Interviewer: The target is the gammaproteobacterial protein ApaG: MSSGDIRITTVPHYLAEHSTPDEQNYVFAYTITIQNHGSASVQLLSRRWLITDANGKVLEVEGEGVVGEQPNIAPGAVFTYTSGVNLATPLGVMEGSYRLVKQDGSEFDTPIAPFRLSLPNLIN

The starting antibody Fv, numbered sequentially along each chain, is: VH: QITLKESGPTLVKPTQTLTLTCTFSGFDSDDDGVGVSWIRQPPGKALEWLASIMGKDDKFYNPSLKSRLTVTKDTSKNQVVLTMTNMDPVDTATYYCARGIGLYFDYWGQGTLVTVSS VL: DIQMTQSPSSLSTSVGDRVTITCRASQDISEYLAWYQQKPGKAPKLLIYDASNLQSGVASRFSGSGSGTDFTFTISSLQPEDVATYFCQQDLRLPPTFGQGTKLEIK

Modelled complex:
Amino acid sequence: MSSGDIRITTVPHYLAEHSTPDEQNYVFAYTITIQNHGSASVQLLSRRWLITDANGKVLEVEGEGVVGEQPNIAPGAVFTYTSGVNLATPLGVMEGSYRLVKQDGSEFDTPIAPFRLSLPNLIN
Amino acid sequence: QITLKESGPTLVKPTQTLTLTCTFSGFDSDDDGVGVSWIRQPPGKALEWLASIMGKDDKFYNPSLKSRLTVTKDTSKNQVVLTMTNMDPVDTATYYCARGIGLYFDYWGQGTLVTVSS
Amino acid sequence: DIQMTQSPSSLSTSVGDRVTITCRASQDISEYLAWYQQKPGKAPKLLIYDASNLQSGVASRFSGSGSGTDFTFTISSLQPEDVATYFCQQDLRLPPTFGQGTKLEIK
């Protein structure tokens, strides 16, 4: 069982009603879907985020679980959650990893591909 | 319809300051997620992003050129102004203004060639 | 800065041929890649955004694919009006950066 058996999908959303652009505070939600394509159950132990704003300021966040949980994800199962982040700029990037553990106690990290935090683009 | 047009000098001497104006129409530059950007293209070379001004007054600059660039916006005139100090012959390029949605550019001005020579 | 490397630098082929241009990013940009067409003396024109999405008003013979670091731009059947320089651009991180371009000509 390797990190390649875990599929991670990210969907960011700008939260205009919670944002104050005049005060350089831009709030985003991001919905993460974690799908186990492997043959063994895994438990999500911790997360690590690198958050880069448009000025190049980097914030590193680490913590146990996600949204107060350390979910067990059975083979073929999916876990989905939504969390929030704020930036001083209307553009930024999030990337990171999850630390997972298999039933046999072995741990591995699975990368979270970078995704852009941005205001909605209206292309007519 | 959305349009952008660059205006300013076409010939600048080394060490002088370049000032270019982008006049645009057909969109609200203060809308969230909308920006006006300056991009240049030296003859025969790749495009290089210089600066963006997004929303009301969020300004972003190419780090390699940041000490030389200033971008400002006058929403009432639909104008964005780029100032670039200490011009050098290597800065000879066609300068474009473009509308950005995020970090890609869906509408471009025609461009203006700026030559830097003594 | 993320470097964008295109291949080939130039290409000469016949009307009706399938054209393939590649773009490689120096680091993972997920699907945050745009393709542009630039005809001589003209401003760039956006063709594709988010690696594979066709911009409104762009002919269906143009397509894009890829994610991560390796991307492909395709013209399914080359037309005379497609003579231009094509280039990719990553739009994940500041500064957004552009490939050097691929000059496309007809034999």
């Amino acid at each position: 069982m390797s990190s390649g058996d875990i599929r991670i999908t990210t969907v960011p959303h700008y939260l205009a009603e919670h944002s104050t652009p005049d005060e350089q505070n831009y709030v985003f939600a991001y919905t993460i879907t974690i799908q186990n394509h492997g043959s063994a159950s895994v438990q999500l132990l911790s997360r690590r985020w690198l958050i880069t704003d448009a000025n190049g300021k980097v914030l590193e966040v680490e913590g146990e679980g996600v949204v107060g949980e350390q979910p067990n994800i059975a083979p073929g199962a999916v876990f989905t959650y939504t969390s929030g982040v704020n930036l001083a700029t209307p553009l930024g990037v999030m990337e990171g990893s999850y630390r997972l553990v298999k039933q046999d106690g072995s741990e591995f990290d699975t990368p979270i591909a970078p995704f852009r935090l941005s205001l909605p683009n209206l292309i007519n | 319809q959305i349009t952008l047009k660059e205006s300013g000098p076409t010939l600048v001497k080394p060490t002088q300051t370049l000032t270019l104006t982008c006049t645009f129409s057909g969109f609200d530059s203060d809308d969230d997620g909308v920006g006006v950007s300056w991009i240049r293209q030296p003859p025969g070379k790749a495009l290089e992003w210089l600066a963006s001004i997004m929303g009301k007054d969020d300004k972003f600059y190419n780090p390699s050129l940041k000490s030389r660039l200033t971008v400002t916006k006058d929403t009432s005139k639909n104008q964005v102004v780029l100032t670039m100090t200490n011009m050098d012959p290597v800065d000879t390029a066609t300068y474009y203004c473009a509308r950005g949605i995020g970090l890609y550019f869906d509408y471009w001005g025609q461009g203006t060639l700026v030559t830097v020579s003594s | 800065d993320i470097q964008m490397t295109q291949s080939p630098s130039s290409l000469s082929t016949s009307v009706g041929d399938r054209v393939t241009i590649t773009c490689r990013a120096s680091q993972d940009i997920s699907e945050y890649l745009a393709w542009y067409q630039q005809k001589p003396g003209k401003a760039p024109k956006l063709l594709i955004y988010d690696a594979s999405n066709l911009q409104s008003g762009v002919a269906s013979r143009f397509s894009g694919s890829g994610s991560g670091t390796d991307f492909t731009f395709t013209i399914s059947s080359l037309q005379p009006e497609d003579v231009a320089t094509y280039f990719c651009q990553q739009d994940l991180r500041l500064p957004p950066t552009f490939g050097q371009g691929t000059k496309l000509e007809i034999k």

Every structure and binding effect here is predicted by computation, not measured.

The first variant combines VH R99W and VL D91Y. VH R99 grazes target L122, while VL D91 holds target R116 through a salt bridge and a backbone hydrogen bond. What happens?

Designer: Predicted affinity decreases sharply, and the starting design remains the reference. No reliable pose emerges. Losing the charge partner of target R116 is a plausible cause, though either bulky replacement could contribute.

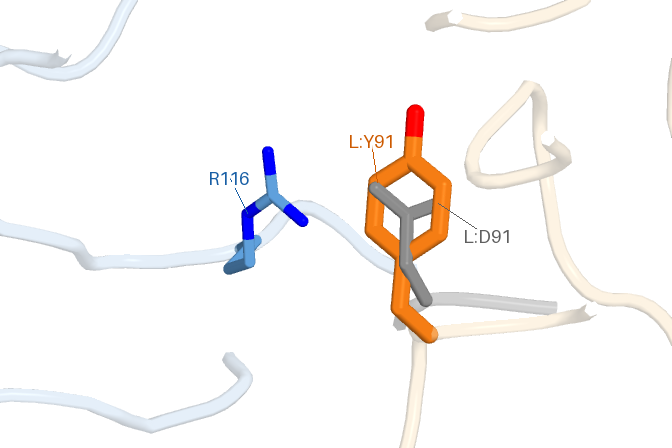
VL D91Y overlaid on the earlier pose near target R116, with the old side chain gray, the new orange and the target blue. Each close-up shows one of several predicted models, with close polar atoms joined by dashes; some don't hold up in repeat predictions, and the text doesn't count them.

Interviewer: What about VH I101V with VL P96Y? The isoleucine rests against target N121, and the proline has no lasting contact.

Designer: The modelled interaction gets stronger, making this the reference. VH V101 meets target N121 and I123, VL Y96 brushes target L91, and VH L103 gains contact with target R116. The loops may fit more closely, but neither mutation can be credited alone.

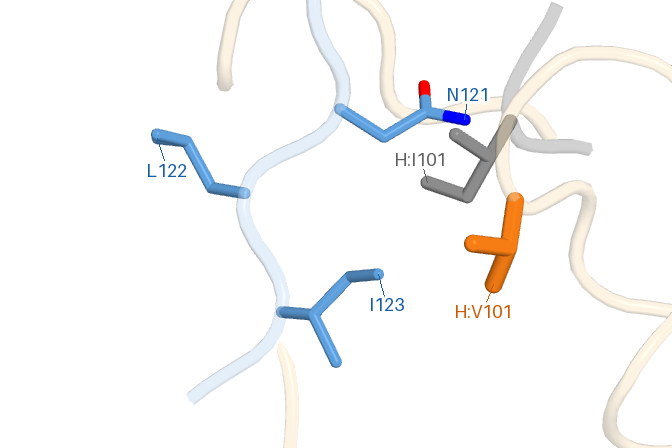
VH I101V with target N121, L122 and I123.

Interviewer: And VH G100S with VL Y96L? The glycine has no steady partner, and the tyrosine only skims target L91.

Designer: It scores level with the reference, which stays. Neither new residue engages the target, and VH V101 loses target N121 and I123, suggesting those contacts matter little here.

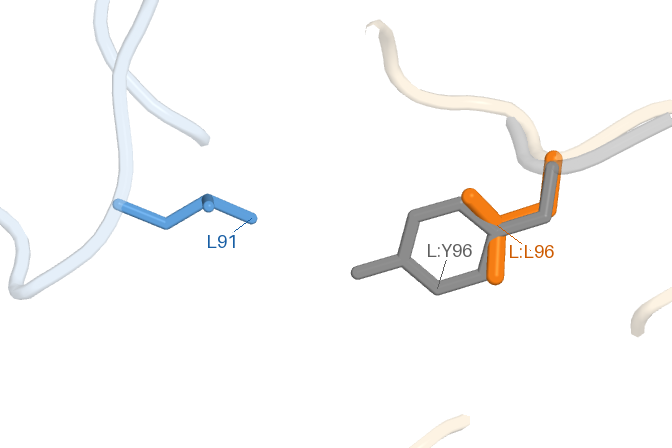
VL Y96L with target L91.

Interviewer: VH L103 lies against target L91 and R116. What does VH L103G do?

Designer: Predicted affinity increases, and the mutation is kept. Glycine retains only a faint contact with target R116, so the contacts don't explain the gain. Perhaps removing the side chain relieves crowding or frees the loop.

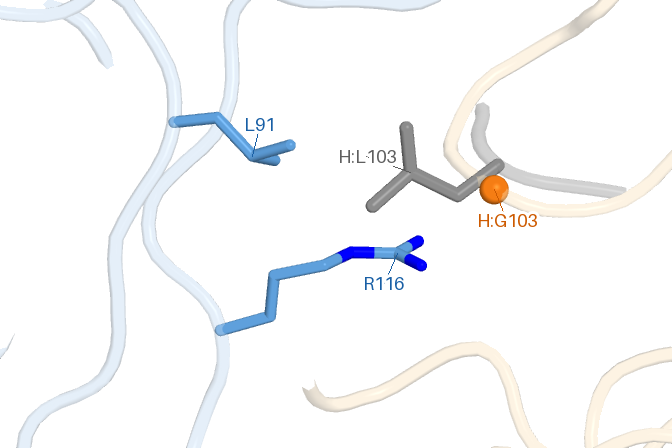
VH L103G with target L91 and R116.

Interviewer: Take VL L92I and R93H. The leucine contacts target V93, P114 and R116; the arginine leans on target V93 and forms a salt bridge with E95.

Designer: That pair scores below the reference and is dropped. VL I92 keeps the leucine's partners and adds target F115, but VL H93 only grazes target V93, E95 and P114. The lost salt bridge is the likelier cause, since histidine is shorter and mostly uncharged.

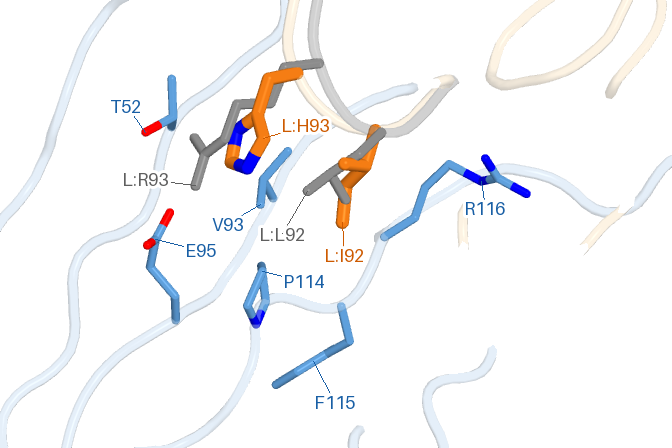
VL L92I and R93H with target V93, E95, P114, F115 and R116.

Interviewer: Suppose VH G100S returns alongside VH G102D. The first glycine has no stable contact, and the second just reaches target R116.

Designer: Together they are expected to help, and both enter the reference. VH S100 still has no partner, but VH D102 sits against target R116, forms a salt bridge with it and hydrogen-bonds to target N121. A second carboxylate plausibly suits that positive arginine. Elsewhere, VH F60 gains target L91 and VL Y49 gains target N124, while VH D58 loses its hydrogen bond to target Y26.

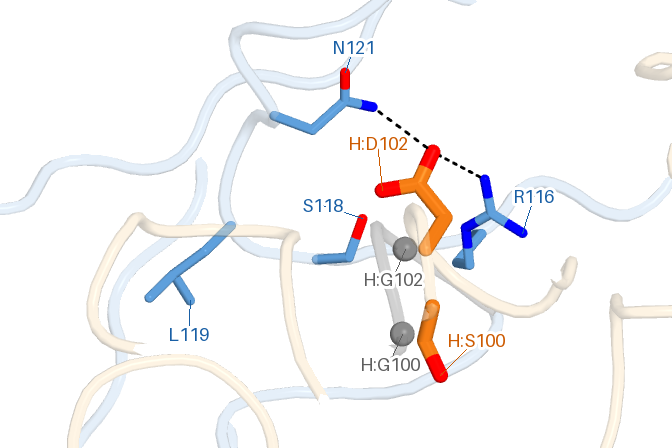
VH G102D and G100S with target R116, S118, L119 and N121.

Interviewer: How about VL Y32D and Y49L? VL Y32 covers target F115 and R116 and hydrogen-bonds to the latter's backbone. VL Y49, in the framework, touches and hydrogen-bonds to target N124.

Designer: The modelled interaction gets much weaker, so both tyrosines stay. The pose is too uncertain to read. Shorter replacements probably cannot supply the same combination of ring packing and hydrogen bonding.

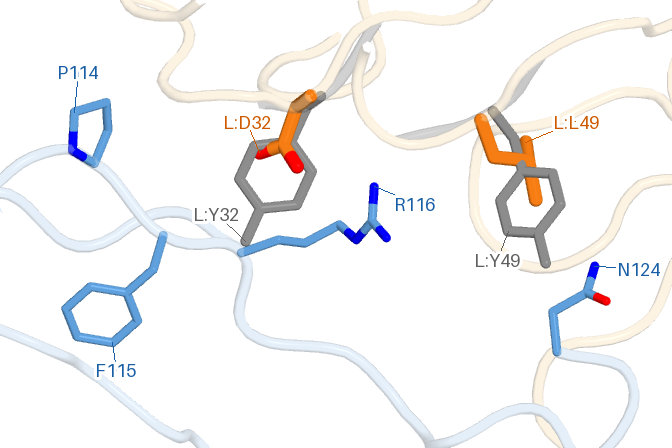
VL Y32D and Y49L overlaid on the earlier pose, with target P114, F115, R116 and N124.

Interviewer: Consider VL D91P and L92V. The aspartate pairs with target R116, and the leucine spans target V93, P114 and R116.

Designer: This variant scores far below the reference and is set aside. VL P91 hardly reaches target R116, and VL V92 keeps only target V93. Contacts with target I123 and N124 are also lost, and new VH hydrogen bonds to target Y26, R116 and S118 don't compensate. Losing both charge and nonpolar reach in CDR-L3 probably explains it.

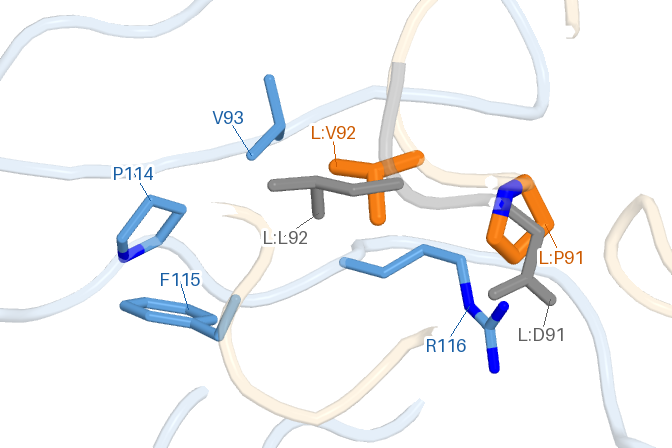
VL D91P and L92V with target V93, P114, F115 and R116.

Interviewer: What follows from VH D102N with VL R93N? The old residues form salt bridges with target R116 and E95, respectively.

Designer: A large decrease in predicted affinity, leaving the reference unchanged. VH N102 still touches target R116 but loses the hydrogen bond to target N121, and VL N93 merely brushes target V93. Neutral amides preserve neither salt bridge, which is the likely cost.

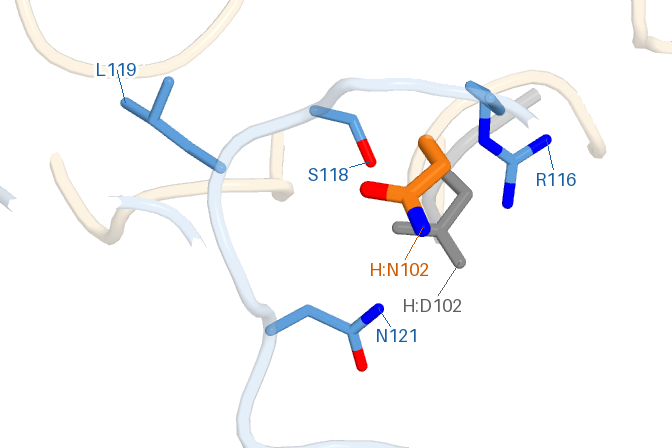
VH D102N with target R116, S118, L119 and N121.

Interviewer: And VH G33K with VL S30Y? The glycine skims target L119, P120 and N121, and the serine hydrogen-bonds to the backbone of target P114.

Designer: They are expected to hurt badly, and neither is kept. There is no dependable pose to explain why, though one or both sites may lack room for a large side chain.

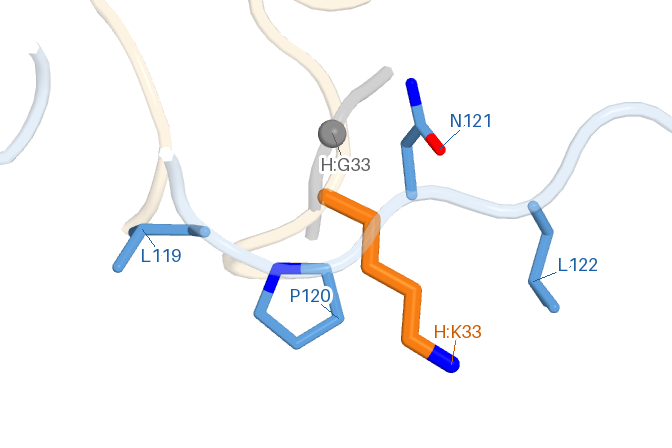
VH G33K with target L119, P120, N121 and L122.

Interviewer: VH G33F changes that same glycine, together with VL L94V, where the leucine contacts target A54 and L91. How does that fare?

Designer: Far below the reference, which stands. VH F33 rests on target L119, but VL V94 retains only a light touch on target A54, and some contacts with target N121, I123 and N124 disappear. The ring may displace neighbouring loops, while valine may be too short.

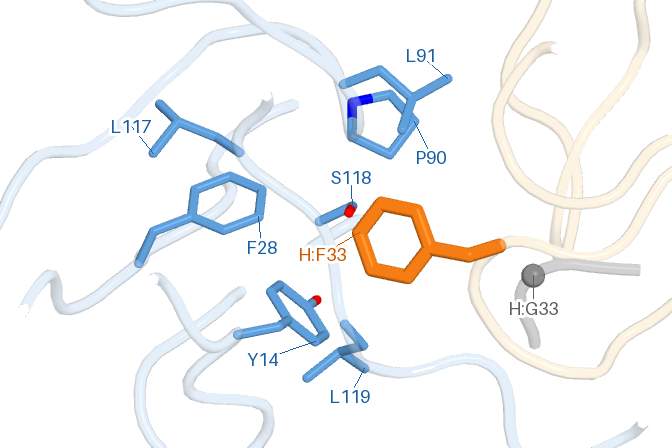
VH G33F with target residues including P90, L91, L117, S118 and L119.

Interviewer: What of VH D102V with VL S30V? The aspartate engages target R116 and N121, and the serine the backbone of target P114.

Designer: The modelled interaction gets weaker, so neither carries forward. The valines still touch target R116 and P114, respectively, but their nonpolar side chains cannot make the salt bridge or hydrogen bonds, which probably accounts for the decline.

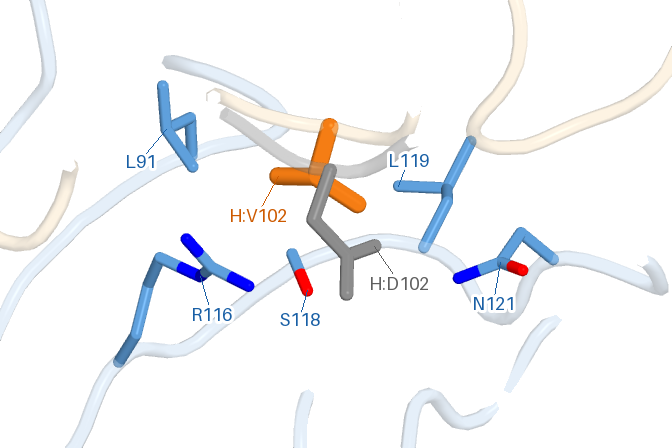
VH D102V with target L91, R116, S118, L119 and N121.

Interviewer: And VH D102G alone, replacing that partner of target R116 and N121?

Designer: Predicted affinity decreases, so aspartate stays. Glycine scarcely meets target R116, and VH V101 loses target N121. Because VH S100 remains, this isolates the aspartate's contribution and suggests it drove the earlier paired gain.

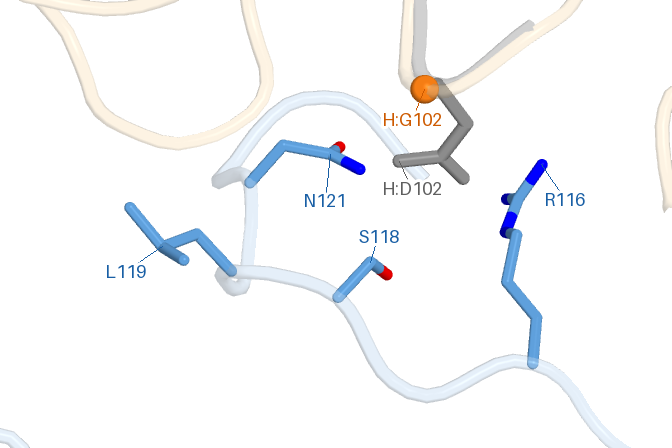
VH D102G with target R116, S118, L119 and N121.

Interviewer: VH Y104 hydrogen-bonds to target N124. What does VH Y104H do?

Designer: Predicted affinity is essentially unchanged, and the reference keeps tyrosine. Histidine also hydrogen-bonds to target N124, although VL Y49 loses its own bond there. Either polar ring seems adequate.

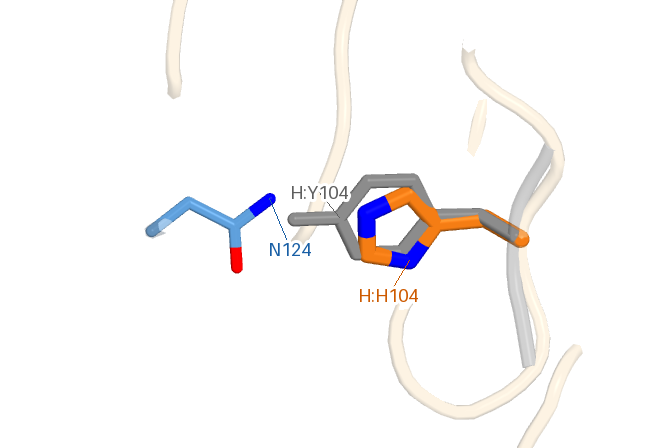
VH Y104H with target N124.

Interviewer: Which design is best overall?

Designer: The one carrying VH G100S, I101V, G102D and L103G with VL P96Y. It scores far above the start, with a confidently predicted interface: VH: QITLKESGPTLVKPTQTLTLTCTFSGFDSDDDGVGVSWIRQPPGKALEWLASIMGKDDKFYNPSLKSRLTVTKDTSKNQVVLTMTNMDPVDTATYYCARSVDGYFDYWGQGTLVTVSS VL: DIQMTQSPSSLSTSVGDRVTITCRASQDISEYLAWYQQKPGKAPKLLIYDASNLQSGVASRFSGSGSGTDFTFTISSLQPEDVATYFCQQDLRLPYTFGQGTKLEIK

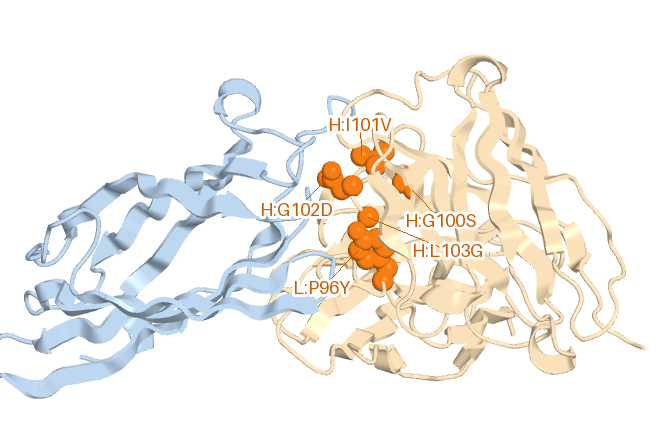
The final complex, with the target pale blue, the binder pale orange and side chains differing from the start as orange spheres.

Interviewer: What does this target want from a binder?

Designer: The predictions favor surrounding target R116 with acidic side chains at VL 91 and VH 102 and tyrosine at VL 32, while arginine at VL 93 pairs with target E95. They favor leucines at VL 92 and 94 against the target's nonpolar V93, P114, A54 and L91, serine at VL 30 for the target backbone, and polar rings near target N124. At VH 103, glycine is preferred to leucine.

They argue against neutralizing the salt bridges, shortening the CDR-L3 leucines or adding bulk at VH 33. Only the preferences at VH 102 and 103 and the tolerance at VH 104 rest on single mutations; the rest are inferred from pairs.